# Editing a nanobody against Dimargaritaceae profilin

The target is profilin from Dimargaritaceae: MSWQAWADNVTSSGFKQGAIYGQQGGCWAASGGLDLKGNEHANLVAAFRDASGVRGQGLWVNGVKYIALQCDSECLMGRKGDTGVICIKTKQAILIGVYDASLQAGEANKRLTNIAASLSATGY

The starting nanobody, numbered sequentially along its chain: QVQLQESGGGLVQAGGSLRLSCAASGNISSIVFTGWYRQAPGKEREFVAGIYLDFIMYADSVKGRFTISRDNAKNTVYLQMNSLKPEDTAVYYCAALEDGRRRLYWGQGTQVTVSS

Computed backbone of the complex, before any changes:
């Protein structure tokens, strides 16, 4: 399965935007126009280790500020109005999904978790 | 709860073939990923082959020699292992990922021994 196929699985699962980034940098693939801007990648990596920054300054993805909700060492969730974002890290990657009101936050988390866990199952 | 039962392991000479089976029972509708893993003595468990929805994946070390397939009527995933080498000797585990879960559920394992 190509990296683009992994990113497309995110959008096929009901997300409006999806992407796979390497933890050390670089977009491995994206779907729906997701593109991390400026320091957003570095801030996501830091937030998995210590979420205090994103809780204070917001979770920024693709130039959009989300209010941080649930954040732990593996999963970062944010909300902006009726939209939201979920970022899940694996051993080597960060999966990102942006969703709208058509998908509830709990269901979005479950769907991205399935994709991330399946990628982790292959060693990434 | 999903239950996984591996079968088909055994002793085989180098160059030979084996087919492993992983039969799933219980709450099988929740399975989103099924895969094969192996662990040789003194080594970490490693991914061999897997199916995520309709996508098939292989570790580089087995591409062209091993084939994963699924029989939905029997709720069974197979690993056809051809051109076996002594370095393929390991305990082979079937594993499944349930919908919404982050951890794999593991079978008990089946021993594959390839003699030179």
């Amino acid at each position: 399965m190509s990296w683009q196929a992994w990113a497309d699985n995110v959008t096929s699962s009901g997300f409006k935007q999806g992407a796979i980034y390497g933890q050390q940098g670089g977009c491995w693939a994206a779907s729906g126009g997701l593109d991390l801007k400026g320091n957003e990648h570095a801030n996501l990596v830091a937030a998995f280790r210590d979420a205090s920054g994103v809780r204070g300054q917001g979770l920024w993805v693709n130039g959009v500020k989300y209010i941080a909700l649930q954040c732990d060492s593996e999963c970062l969730m944010g909300r902006k109005g009726d939209t939201g974002v979920i970022c899940i890290k694996t051993k080597q990657a960060i999966l990102i999904g942006v969703y709208d009101a058509s998908l509830q936050a709990g269901e979005a988390n479950k769907r991205l978790t399935n994709i991330a866990a399946s990628l982790s199952a292959t060693g990434y | 709860q999903v239950q996984l039962q591996e079968s088909g392991g055994g002793l085989v000479q180098a160059g030979g073939s084996l087919r492993l089976s992983c039969a799933a029972s219980g709450n099988i509708s929740s399975i989103v990923f099924t895969g094969w893993y192996r662990q040789a003595p003194g080594k970490e468990r490693e991914f061999v082959a897997g199916i995520y929805l309709d996508f098939i994946m292989y570790a580089d070390s087995v591409k062209g020699r091993f084939t994963i397939s699924r029989d939905n009527a029997k709720n069974t995933v197979y690993l056809q292992m051809n051109s076996l080498k002594p370095e393929d000797t390991a305990v082979y585990y079937c594993a499944a990922l349930e919908d919404g879960r982050r951890r794999l559920y593991w079978g008990q394992g089946t021993q594959v021994t390839v003699s030179s």

All structures and binding outcomes here are computed predictions, not laboratory measurements.

## R to L at position 102

Q: The binder's R102, in CDR3, forms a salt bridge with target E74 and touches T113. Does changing it to L improve, impair or maintain binding?

A: Predicted binding is severely impaired, and no reliable pose emerges. Leucine cannot pair with an acidic side chain, so the lost bridge is a likely cause.

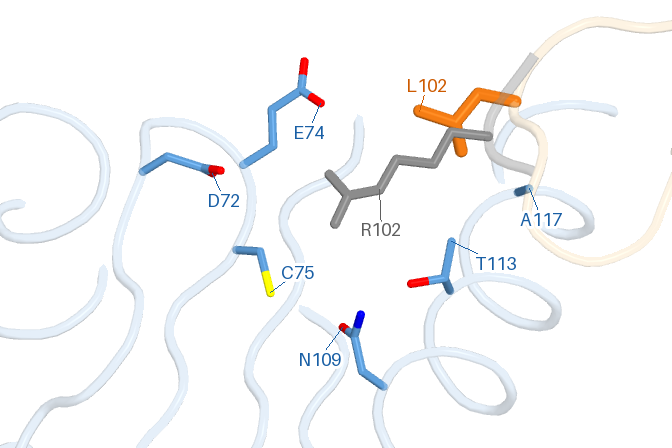
R to L at position 102 near target E74 and T113, with the old side chain gray, the new one orange and target residues blue. Only one of the repeated predictions is pictured each time, with dashes for its possible hydrogen bonds; the text goes by what most predictions agree on, which may be fewer bonds.

## M to N at position 57

Q: In CDR2, the binder's M57 rests against target M1, W6 and T122. Is N favourable or unfavourable here?

A: Strongly unfavourable, in the prediction. The mutant finds no convincing placement, probably because short, polar asparagine cannot cover this largely hydrophobic patch.

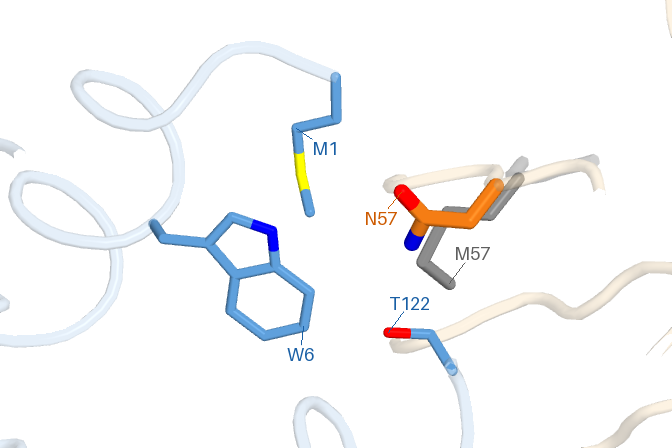
M to N at position 57, with target M1, W6 and T122.

## Y to F at position 52

Q: The binder's Y52, in CDR2, lies against I115 and S118 on a target helix. True or false: F here makes a weaker binder.

A: False, it is predicted to bind more strongly, and this mutant becomes the working design. F52 keeps those contacts and adds target N114. Without its hydroxyl, the ring may sit closer to the helix.

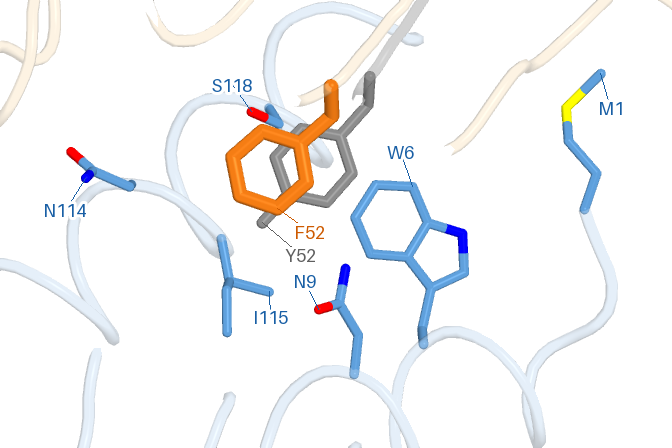
Y to F at position 52, with target N114, I115 and S118.

## L to I at position 97 and L to Y at position 104

Q: These CDR3 leucines touch target A117 and A121, respectively. Does replacing both damage the interface?

A: Yes, binding likely suffers badly, and the model cannot settle on a pose. The flat surface formed by alanines may suit leucine's shape, but either edit could be responsible.

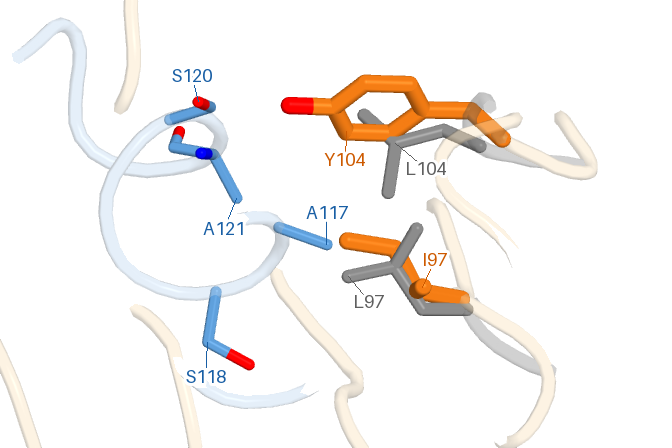
L to I at position 97 and L to Y at position 104, near target A117 and A121.

## G to L at position 100

Q: The backbone of the binder's G100, in CDR3, hydrogen bonds to target N114. My colleague thinks L here binds more poorly than the working design. Is that so?

A: The prediction sides with your colleague by a wide margin, and yields no dependable complex. Glycine may allow a backbone turn or a close approach that leucine prevents.

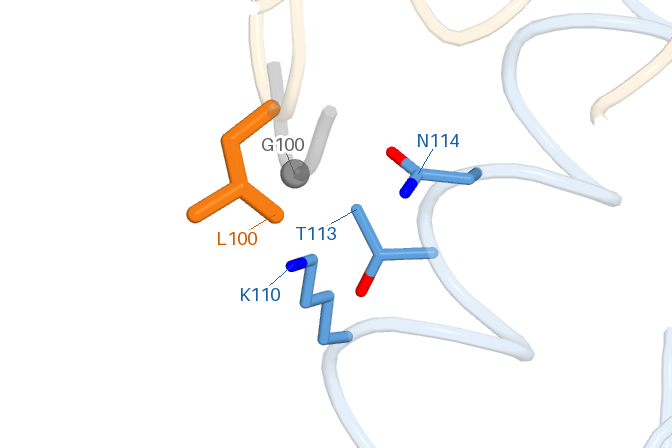
G to L at position 100, near target K110, T113 and N114.

## Y to K at position 58

Q: The binder's Y58, in CDR2, only grazes target M1. Does the K mutant lose or gain affinity?

A: Neither: predicted affinity is about the same, so Y58 stays. K58 makes no lasting contact with the target, suggesting that this position contributes little.

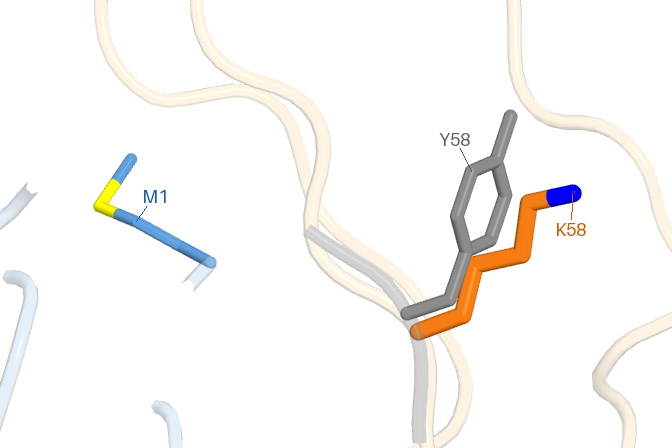
Y to K at position 58, with target M1.

## F to W at position 33

Q: In CDR1, the binder's F33 sits against target A121. What is your estimate for binding with W instead?

A: It likely holds level, and the working design keeps F33. W33 touches target S118 as well as A121, but the binder's M57 loses target M1. The gain and loss may cancel.

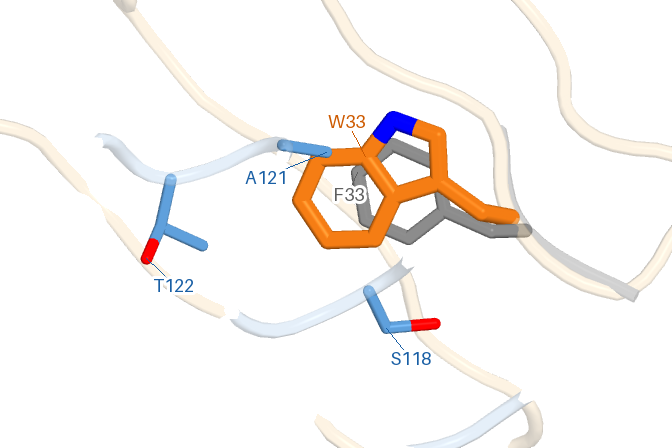
F to W at position 33, with target S118, A121 and T122.

## V to I at position 32 and R to Y at position 102

Q: The binder's V32, in CDR1, touches target N114, while R102 pairs with target E74. Are these edits favourable or unfavourable together?

A: They are predicted to be very unfavourable, leaving no credible pose. Losing the salt bridge could be enough to explain this, so the effect of I32 remains unknown.

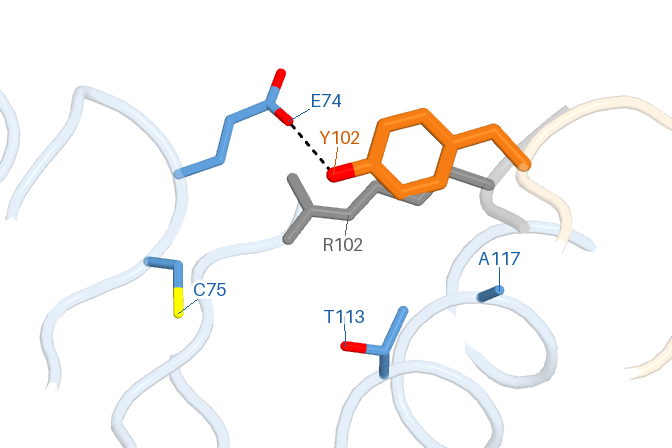
R to Y at position 102, near target E74, T113 and A117.

## R to M at position 102

Q: The binder's R102 bridges to target E74. True or false: M in its place weakens binding.

A: True, modelled binding is weaker. M102 rests on target T113 and A117 instead. Methionine may mimic arginine's long, flexible stem better than leucine does, but it cannot supply the charge.

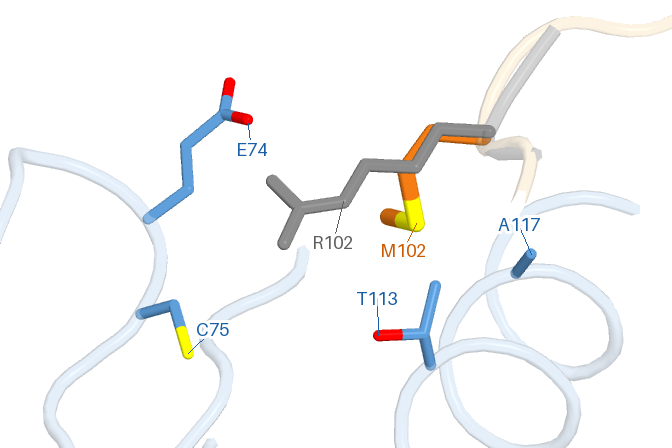
R to M at position 102, with target E74, T113 and A117.

## F to N at position 52

Q: The binder's F52 covers target N114, I115 and S118. Would N here harm the interface?

A: Yes, the expected damage is large, and the binder's placement becomes uncertain. A small amide probably cannot replace the ring's broad nonpolar face against target I115.

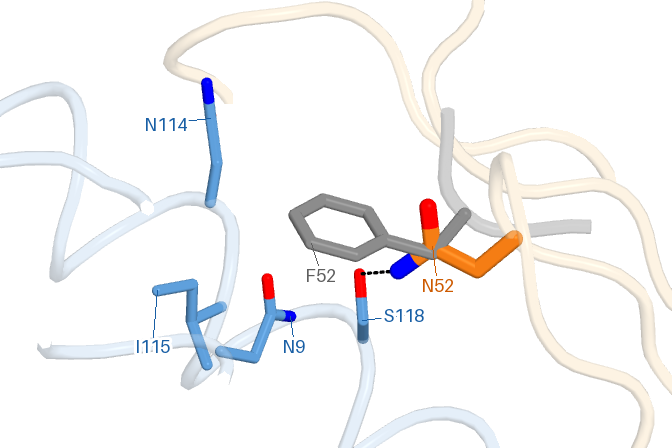
F to N at position 52, near target N114, I115 and S118.

## F to W at position 52 and M to L at position 57

Q: The binder's F52 meets target N114, I115 and S118, and M57 meets M1, W6 and T122. Is my colleague right that this double mutant binds more poorly?

A: Yes, according to the prediction. W52 now touches target W6, and L57 touches A5 and W6. The binder's Y37 moves its hydrogen bond from the backbone of target A121 to that of S118, while binder F33 loses A121 and binder L97 gains N114. The whole nanobody seems to shift, perhaps to fit the larger ring, though neither edit is tested alone.

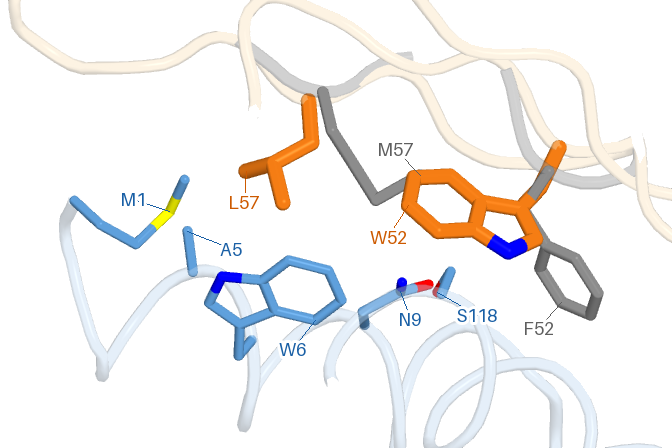
F to W at position 52 and M to L at position 57, with the old binder laid onto the new pose near target M1, A5, W6 and S118.

## R to P at position 102

Q: The binder's R102 pairs with target E74. Does proline here gain or lose affinity?

A: It loses a great deal of predicted affinity, with no trustworthy pose. Proline removes the charge and restricts the backbone, which may also distort CDR3.

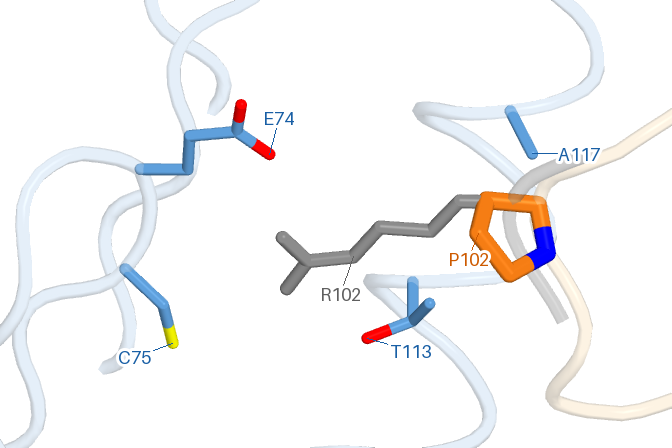
R to P at position 102, near target E74 and T113.

## M to K at position 57

Q: The binder's M57 spans target M1, W6 and T122. Does K improve, impair or maintain binding?

A: It likely impairs it. K57 retains only target T122. Lysine has the reach that asparagine lacks, but its charged tip probably suits the nonpolar M1 and W6 poorly.

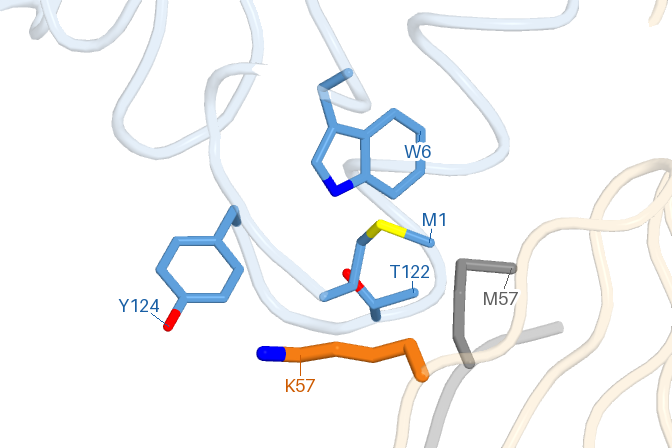
M to K at position 57, with target M1, W6 and T122.

## F to H at position 33

Q: The binder's F33 leans on target A121. Is H favourable or unfavourable here?

A: Highly unfavourable, the model suggests, and no firm pose results. Histidine is aromatic too, but its smaller, more polar ring may cover the alanine less well than F or W.

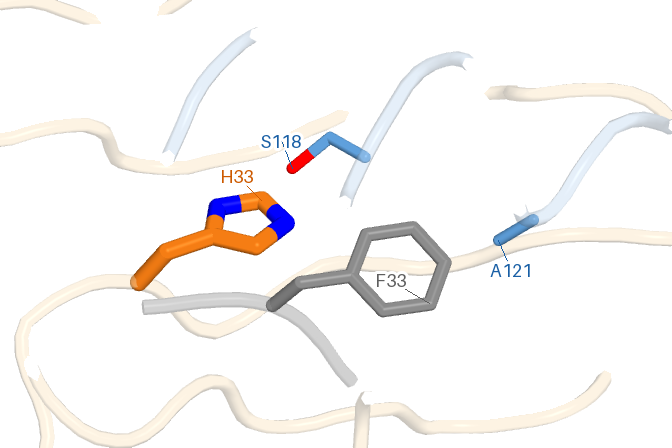
F to H at position 33, near target S118 and A121.

## D to T at position 99

Q: In CDR3, the binder's D99 lies against target K110, forms a salt bridge with it and hydrogen bonds to N114. True or false: T here makes a weaker binder.

A: False, predicted binding becomes much stronger, and this mutant is the new working design. T99 keeps only the hydrogen bond to target N114, so the contacts do not explain the gain. One possibility is that stripping water from aspartate costs more than its salt bridge repays.

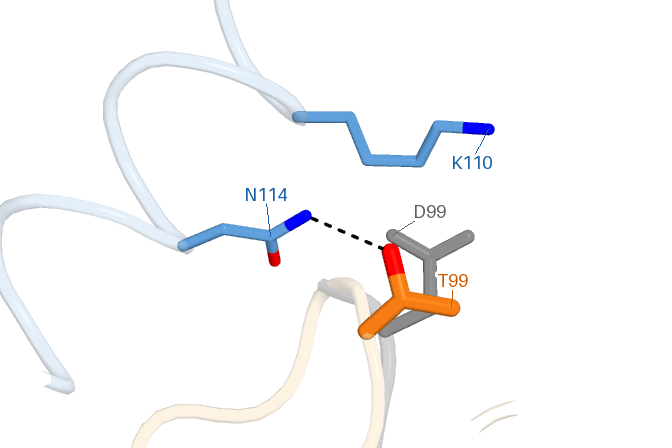
D to T at position 99, with target K110 and N114.

## F to W at position 33 and R to Y at position 102

Q: In the working design, F33 touches target S118 and A121, and R102 bridges to target E74. Does changing both damage the interface?

A: Yes, computed binding falls sharply. W33 adds target T122, and Y102 lies along T113, A116 and A117, but the salt bridge is gone. W33 alone looks neutral in the earlier design, so Y102 is the likelier cause. Broader contact apparently does not replace the charge pair.

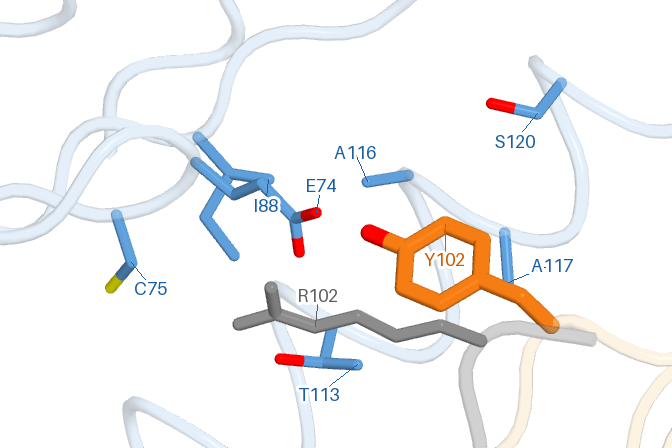
R to Y at position 102, with target E74, T113, A116 and A117.

## F to L at position 33

Q: The binder's F33 covers target S118 and A121. My colleague expects the L mutant to bind more poorly. Do you agree?

A: Yes, it is predicted to bind far more poorly and has no well-defined pose. Hydrophobicity alone seems insufficient: taken with the H and W mutants, this points to a need for a large, flat, mostly nonpolar ring.

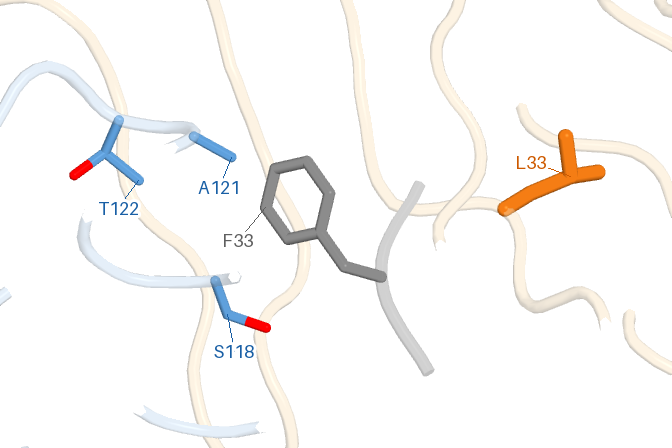
F to L at position 33, with the mutant laid onto the earlier pose near target S118, A121 and T122.

## L to G at position 53 and F to M at position 55

Q: In CDR2, the binder's L53 has no consistent target contact, and F55 touches target M1. Does this double mutant lose or gain affinity?

A: It gains predicted affinity and becomes the working design. G53 also stays clear of the target, while M55 reaches target M1, A5, W6 and N9. Flexible methionine may follow this N-terminal helix better than a rigid ring, and glycine may help the loop adjust. Their contributions cannot be separated.

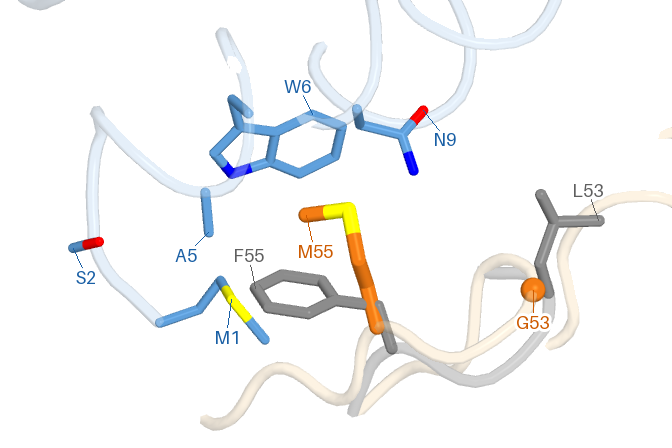
F to M at position 55 and L to G at position 53, near target M1, A5, W6 and N9.

## What this target wants from a binder

The best design carries Y to F at position 52, L to G at position 53, F to M at position 55 and D to T at position 99. It has a confidently modelled interface and is predicted to bind far better than the start.

Its sequence is: QVQLQESGGGLVQAGGSLRLSCAASGNISSIVFTGWYRQAPGKEREFVAGIFGDMIMYADSVKGRFTISRDNAKNTVYLQMNSLKPEDTAVYYCAALETGRRRLYWGQGTQVTVSS

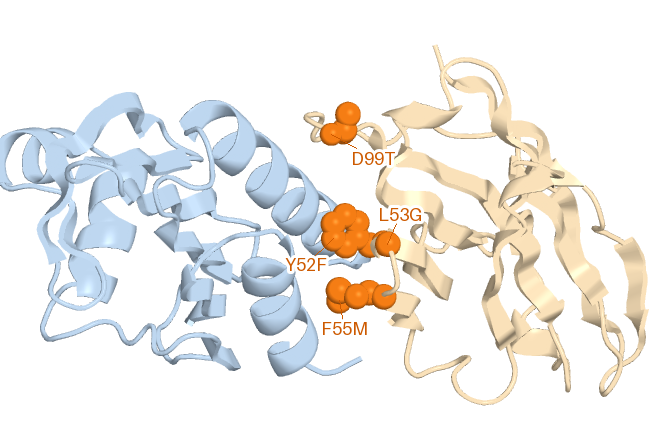
The final complex, with the target pale blue, the binder pale orange and side chains that differ from the start as orange spheres.

The predictions favor nonpolar cover along the target surface from N114 to T122. The binder does best with phenylalanine at 52 and a large aromatic, F or W, at 33. Its V32, L97 and L104, along with framework Y37 and F47, also line this stretch, though none is tested alone. Against the target's N-terminal patch around M1 and W6, the predictions favor methionine at binder position 57, and at 55 when paired with G53.

Among polar contacts, they favor arginine at binder position 102 to pair with target E74, and threonine at 99 and glycine at 100 to hydrogen bond with target N114. Salt bridges are not equally useful: every mutant that gives up the one to E74 fares worse, while the one to target K110 appears dispensable.

The predictions argue against removing R102, putting leucine at 100, placing polar or charged side chains at 57, or swapping the rings at 33 and 52 for smaller groups.